# Side-chain preferences in a minibinder for a Paenibacillus DUF5071 protein

The target, a DUF5071 domain-containing protein from Paenibacillus, is represented by this sequence: MAAGYKLAYSRKVCNLLLTVPKETVPYVAEVLNGGDDIWKEWCLQCYVSQLPEEFRHPLETQIQRIAYNPTKGEELEEVHITARELLKDFS

The 86-residue minibinder starts as: SSSDESEDEEEKEYEKKILEPVVKQLAEVIKEMRAEIAERRAEPPGAKNPKERREARMAFNFLVSILDILEKMAEPLKEELKEAED

Predicted structure:
Amino acid sequence: MAAGYKLAYSRKVCNLLLTVPKETVPYVAEVLNGGDDIWKEWCLQCYVSQLPEEFRHPLETQIQRIAYNPTKGEELEEVHITARELLKDFS
Amino acid sequence: SSSDESEDEEEKEYEKKILEPVVKQLAEVIKEMRAEIAERRAEPPGAKNPKERREARMAFNFLVSILDILEKMAEPLKEELKEAED
């Protein structure tokens, strides 16, 4: 179980970002493209899972990369599993 | 001109209704996280074993990472708000 998304601020931050998805999707894309795999898992579980369809396109390439070509760290944090589940919901 | 003012008014209304509350809430969350980070630095974990100490350090590092991202997000949104007020 990833400890990151149990922090007191995780749900509050996620809900805040989702109120302005057009403005916040680029920063979530930056997280998915970065090196903090715990943060990636949190973004997928909390933010992307609730992201309206019209805002998903900029994230799809990185989510596909994580799902099918994860790094070692992404595998350890099970980010690839979460990405695959999200892609099923996207179709 | 009035059509230019009409477009500016709609953009200002979006900035006031949507972005301004988000920027204010973001600033409040950032302030709260800075206070918690400072509190955790001043009060090292009282963990009894190495596993708990490592978990506390990881949670702290995650908080710092979130704060860094939130501060990066807040700067451009504040800039958009300042331009709308001008």

The site is mostly helical. It contains the target's aromatic Y5, Y9, Y27, W39 and W42, aliphatic V13, L16, L17, V20 and I38, and charged K6, K12, K22, E23 and D36. All structures and binding outcomes here are in silico predictions, not measurements.

The binder has two helices, and every swap refers to a binder position. Each mutant is made from, and compared with, the best design so far, called the incumbent.

1. A59P/I69W/E80F alters helix 2 of the starting design, which has no reliable placement on the target and so no assignable contacts. Predicted affinity is essentially unchanged, and the start remains the incumbent. The mutant's placement is also uncertain.

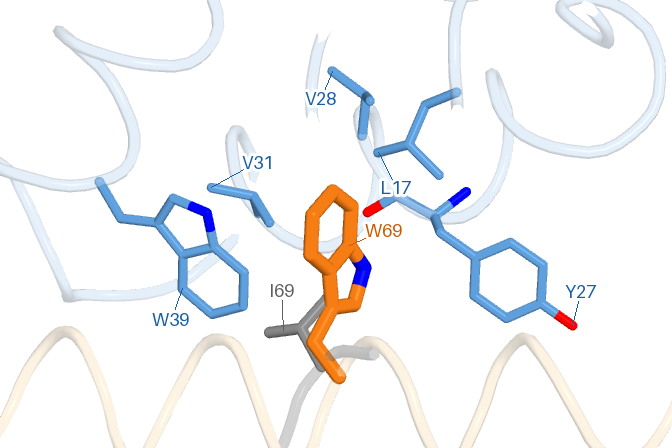
I69W with target L17, Y27 and W39; close-ups show the old side chain gray, the new orange and target residues blue. The close-ups each come from a single predicted structure, whose polar contacts are dashed; only those that persist from model to model count as bonds in the text.

2. F62K/L63F/I69L changes three hydrophobic helix 2 residues whose partners are unknown. The predicted effect is negative, and the swaps are dropped. Without a trustworthy bound structure, contacts cannot explain why.

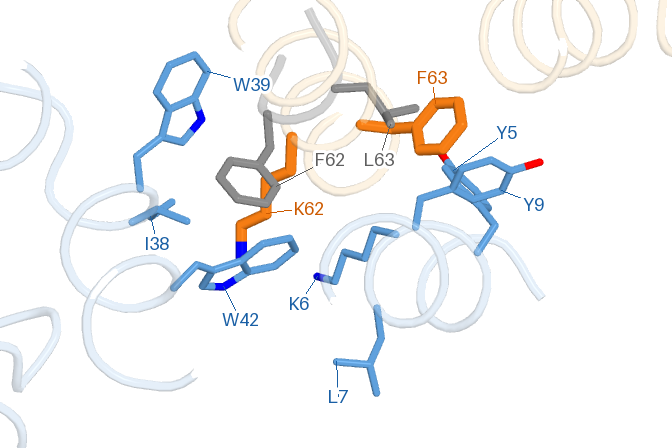
F62K/L63F with target Y5, Y9, W39 and W42.

3. F62W/I66F/I69K also replaces helix 2 residues with no assignable contacts. Predicted affinity increases greatly, and this mutant becomes the incumbent. W62 lies against target Y5, K6 and Y9, and F66 against target Y9, V13, W39 and W42. K69 meets target W39 and forms a salt bridge with target D36. Aromatic packing beside a charge pair probably anchors the helix, though no swap can be credited alone.

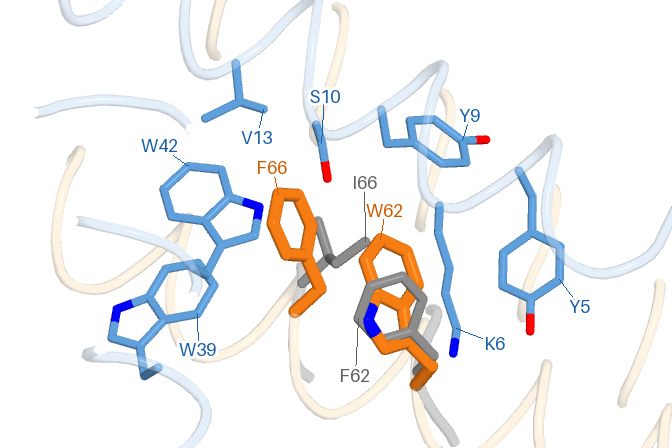
F62W/I66F with target Y5, Y9, W39 and W42, the old binder superimposed on the new pose.

4. In E13Q/L70S/E80D, the outgoing E13 has no lasting contact, L70 touches target V13, and E80 sits near the like-charged target E23. The predicted effect is neutral, so the incumbent stays. S70 only grazes target V13, and D80 target E23 and Y27. Reduced repulsion may offset reduced packing.

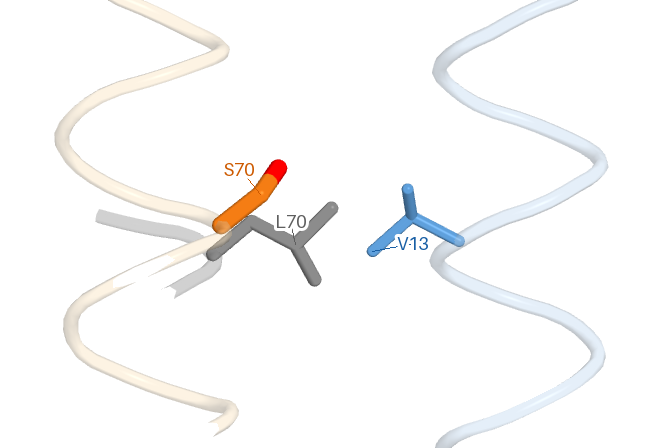
L70S with target V13.

5. L19V/L63F/F66W replaces L19, against target V20; L63, against target Y5 and Y9; and F66, among target Y9, V13, W39 and W42. The mutant is predicted to bind far worse and is discarded. It can no longer be placed reliably, perhaps because the larger rings crowd the aromatic patch.

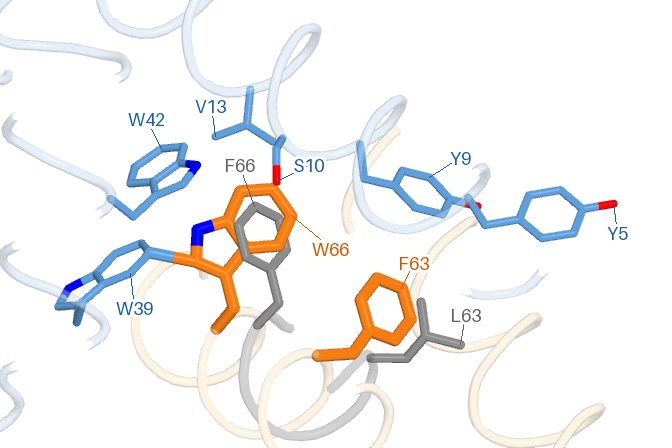
F66W/L63F with target Y5, Y9, W39 and W42.

6. Before I18L/P76V/E80A, I18 brushes target T19 and V20, P76 has no regular partner, and E80 neighbours target E23. Predicted affinity increases, and all three swaps carry forward. V76 rests on target Y27, A80 makes no stable contact, L18 stays marginal, and binder M73 gains target V13. Added packing, less repulsion and removal of a proline from helix 2 could all contribute.

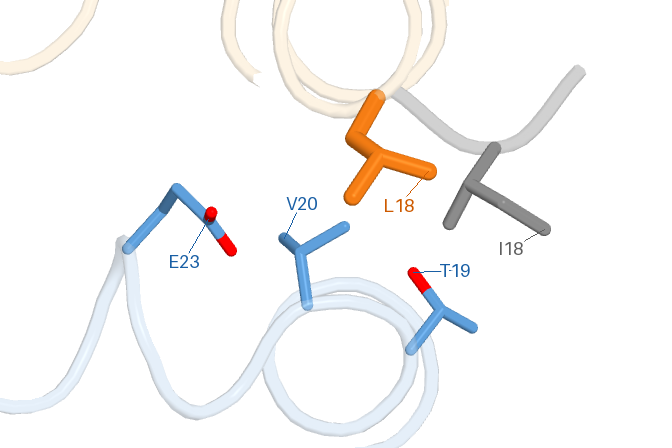
I18L with target T19, V20 and E23.

7. L18S/L19I/E32I acts on helix 1, where both leucines skim target V20 and E23 and E32 forms a salt bridge with target K12. The set is predicted to be harmful and is not kept. I19 presses against target E23 and S18 remains peripheral, while I32 only brushes target Y9. The lost bridge is an incomplete explanation, as other contacts shift too: binder M73 leaves target V13.

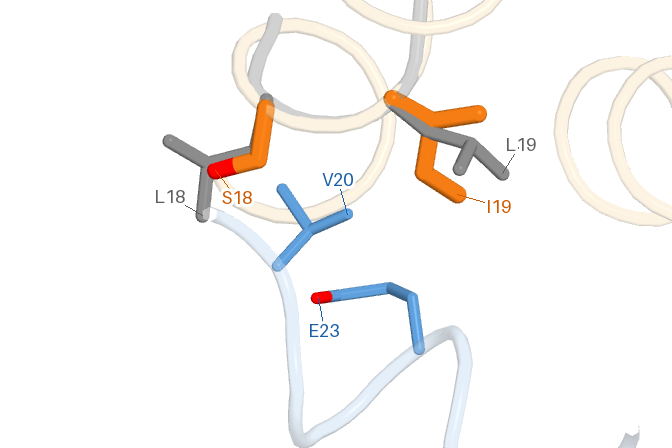
L19I/L18S with target V20 and E23.

8. Q25N/A59V/V76K changes residues resting on target L16, Y5 and Y27, respectively. Predicted affinity decreases, and the incumbent stands. N25 and K76 keep those partners, and K76 adds a salt bridge with target E30. However, V59 contacts target A2 instead, and binder L63 also loses target Y5, which may outweigh the new charge pair.

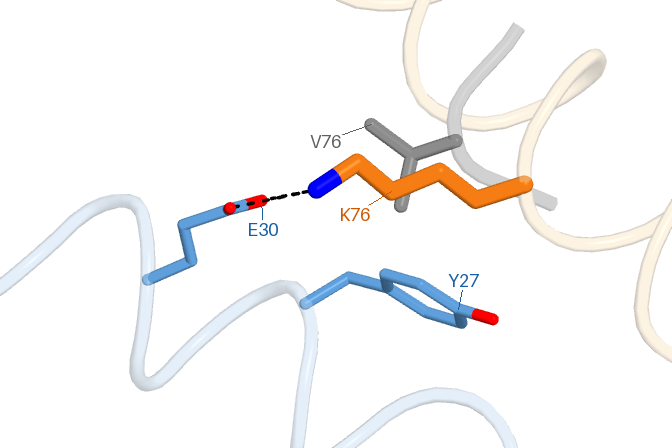
V76K with target Y27 and E30.

9. L18F/L26F/L70M replaces L18, lightly touching target V20 and E23; L26, grazing target L16; and L70, against target V13. The mutant is predicted to bind worse and is set aside. F26 reaches target V13, L16 and L17, but binder V29, L63 and M73 lose target K12, Y5 and V13, respectively. The added bulk may displace existing packing.

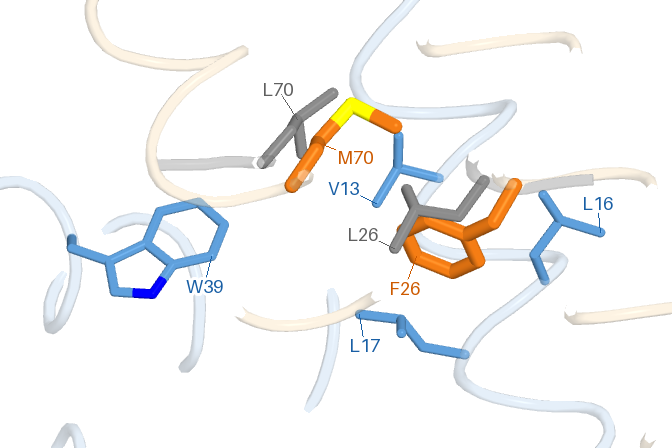
L26F/L70M with target V13, L16, L17 and W39.

10. L18H/L63V/F66L exchanges the peripheral L18, L63 on target Y5 and Y9, and F66 on target Y9, V13, W39 and W42. The predicted effect is strongly negative, and nothing is retained. L66 fails to reach target W42, V63 trades target Y9 for K6, and binder A59 and W62 lose target Y5. The smaller side chains probably underfill this patch.

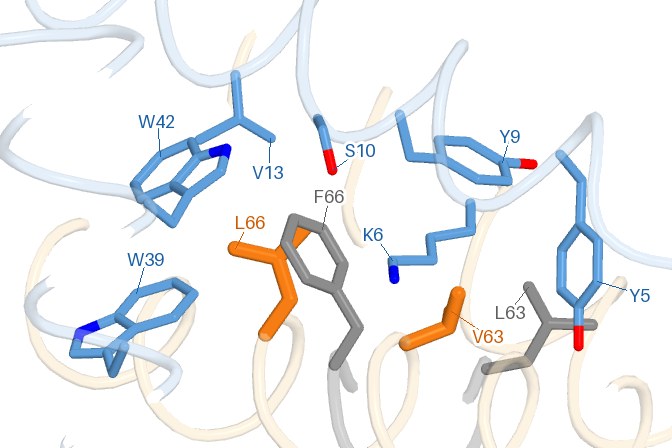
F66L/L63V with target Y5, Y9, V13, W39 and W42.

11. In E36D/S65W/M73L, the outgoing E36 hydrogen-bonds to target Y9, S65 lacks a consistent partner, and M73 touches target V13, L17, Y27 and W39. The combination is predicted to be helpful and becomes the incumbent. D36 keeps the hydrogen bond, L73 keeps target L17 and Y27, and W65 covers target I38 and W39. This extended hydrophobic surface is a plausible, though not isolated, cause.

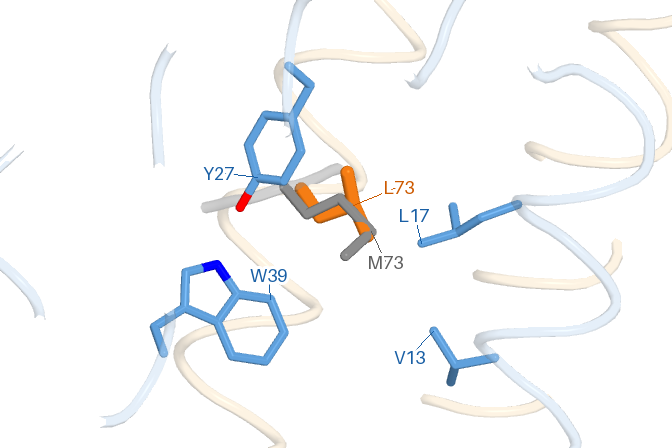
M73L with target V13, L17, Y27 and W39.

12. W62Q/K69Y/L73M replaces W62, on target Y5, K6 and Y9; K69, paired with target D36; and L73, on target L17 and Y27. Predicted affinity decreases sharply, leaving the incumbent in place. Q62 holds no lasting contact, Y69 offers target D36 a hydrogen bond in place of the salt bridge, and M73 keeps both partners. Binder A59 and L63 lose target Y5. Since an earlier incumbent carries M73, the lost ring at 62 and charge at 69 are likelier causes.

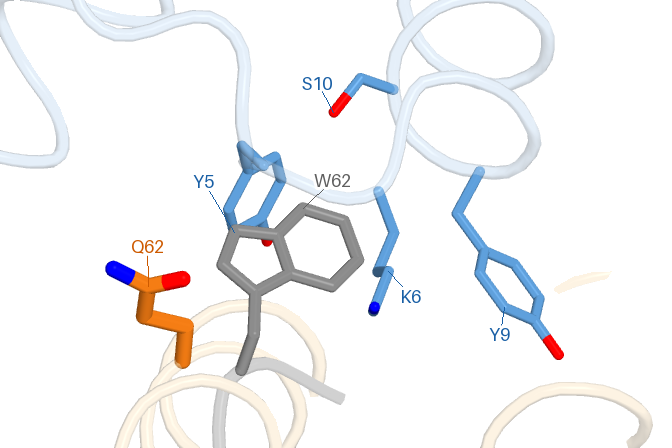
W62Q with target Y5, K6 and Y9.

13. E15R/Q25L/E32G changes helix 1 at E15, near the like-charged target E23; Q25, on target L16; and E32, bridged to target K12. The swaps are predicted to be harmless but are not adopted. R15 finds no stable partner, L25 keeps target L16, and G32 loses the bridge. Relief of repulsion may balance that loss, or both may matter little.

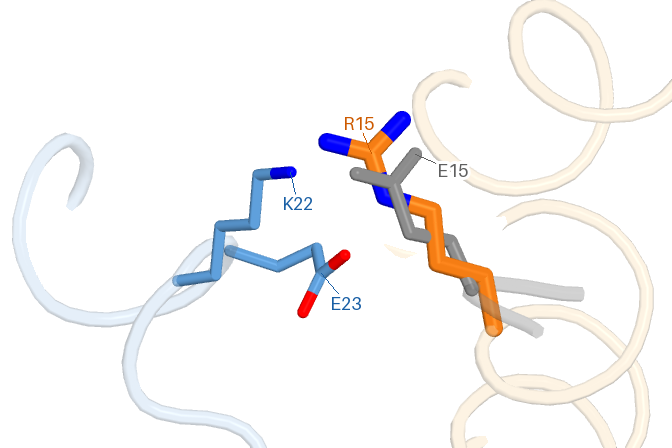
E15R with target K22 and E23.

14. E15R/E32G/A47S again removes the glutamates beside target E23 and K12, along with a loop alanine that has no persistent contact. Predicted affinity holds about level, and the incumbent remains. Neither R15 nor S47 engages the target steadily, and G32 just skims target Y9. The bridge again seems dispensable, at least alongside R15.

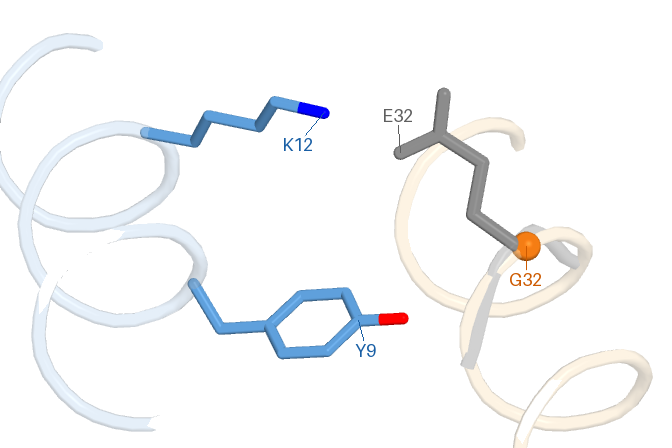
E32G with target Y9 and K12.

15. E11Y/L63F/K69N replaces E11 and K69, salt-bridged to target K22 and D36 respectively, and L63, on target Y5 and Y9. The predicted effect is negative, so the mutant is dropped. F63 keeps the same partners, while Y11 and N69 reduce both bridges to hydrogen bonds. Weaker electrostatic attraction is a likely reason, although F63 may contribute.

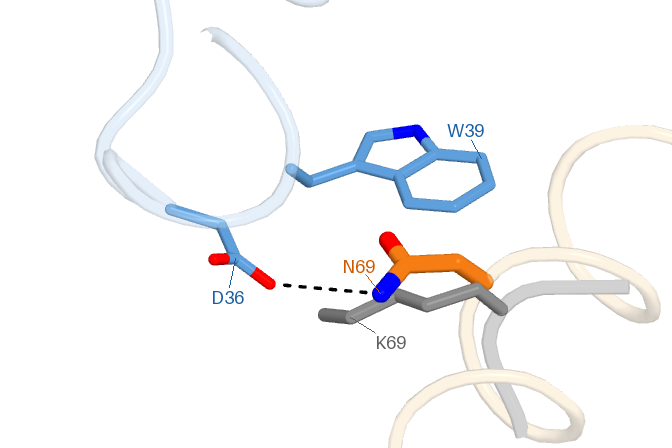
K69N with target D36 and W39.

16. V22L/M33K/L73R alters V22, on target L16 and V20; M33, on target Y9; and L73, on target L17 and Y27. The mutant is predicted to bind much worse and is rejected. No dependable bound arrangement remains, plausibly because burying two charges against largely nonpolar surfaces is costly.

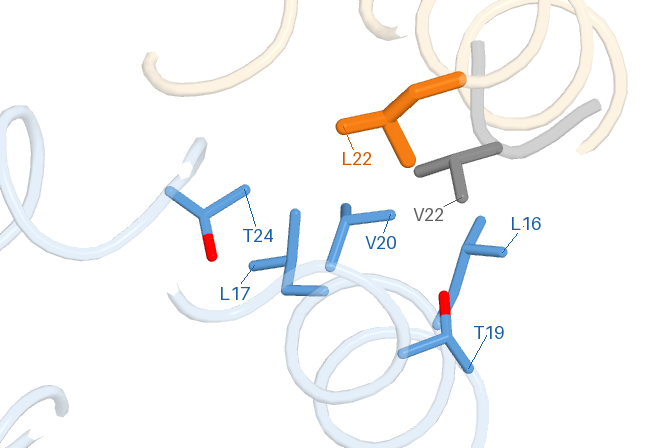
V22L with target L16, L17 and V20.

The best design overall is mutant 11, which combines F62W/I66F/I69K, I18L/P76V/E80A and E36D/S65W/M73L and is predicted to bind far better than the start, through a confidently modelled interface. Its sequence is: SSSDESEDEEEKEYEKKLLEPVVKQLAEVIKEMRADIAERRAEPPGAKNPKERREARMAFNWLVWFLDKLEKLAEVLKEALKEAED

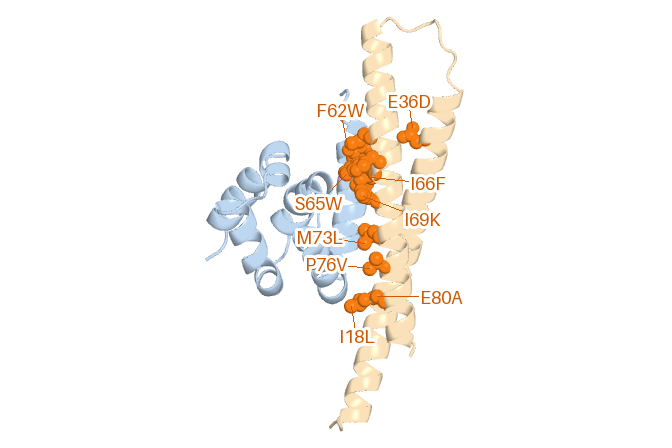
The final complex, with the target pale blue, the binder pale orange and side chains differing from the start as orange spheres.

The predictions favor an aromatic core on binder helix 2, although grouped swaps make each positional preference an inference. Tryptophan at 62 covers target Y5, K6 and Y9, phenylalanine at 66 fits among target Y9, V13, W39 and W42, and tryptophan at 65 extends onto target I38. Around them, the favored binder has moderately sized nonpolar residues at 22, 33, 63, 73 and 76, and alanine at 59. Lysine at 69 complements target D36, and glutamate at 11 complements target K22, while binder positions 15 and 32 appear more tolerant.

The predictions disfavor polar replacements at 62, larger or smaller residues at 63 and 66, extra bulk at 26, and positive charges at 33, 73 or 76. A new contact at the edge is not expected to help if it costs packing in the core.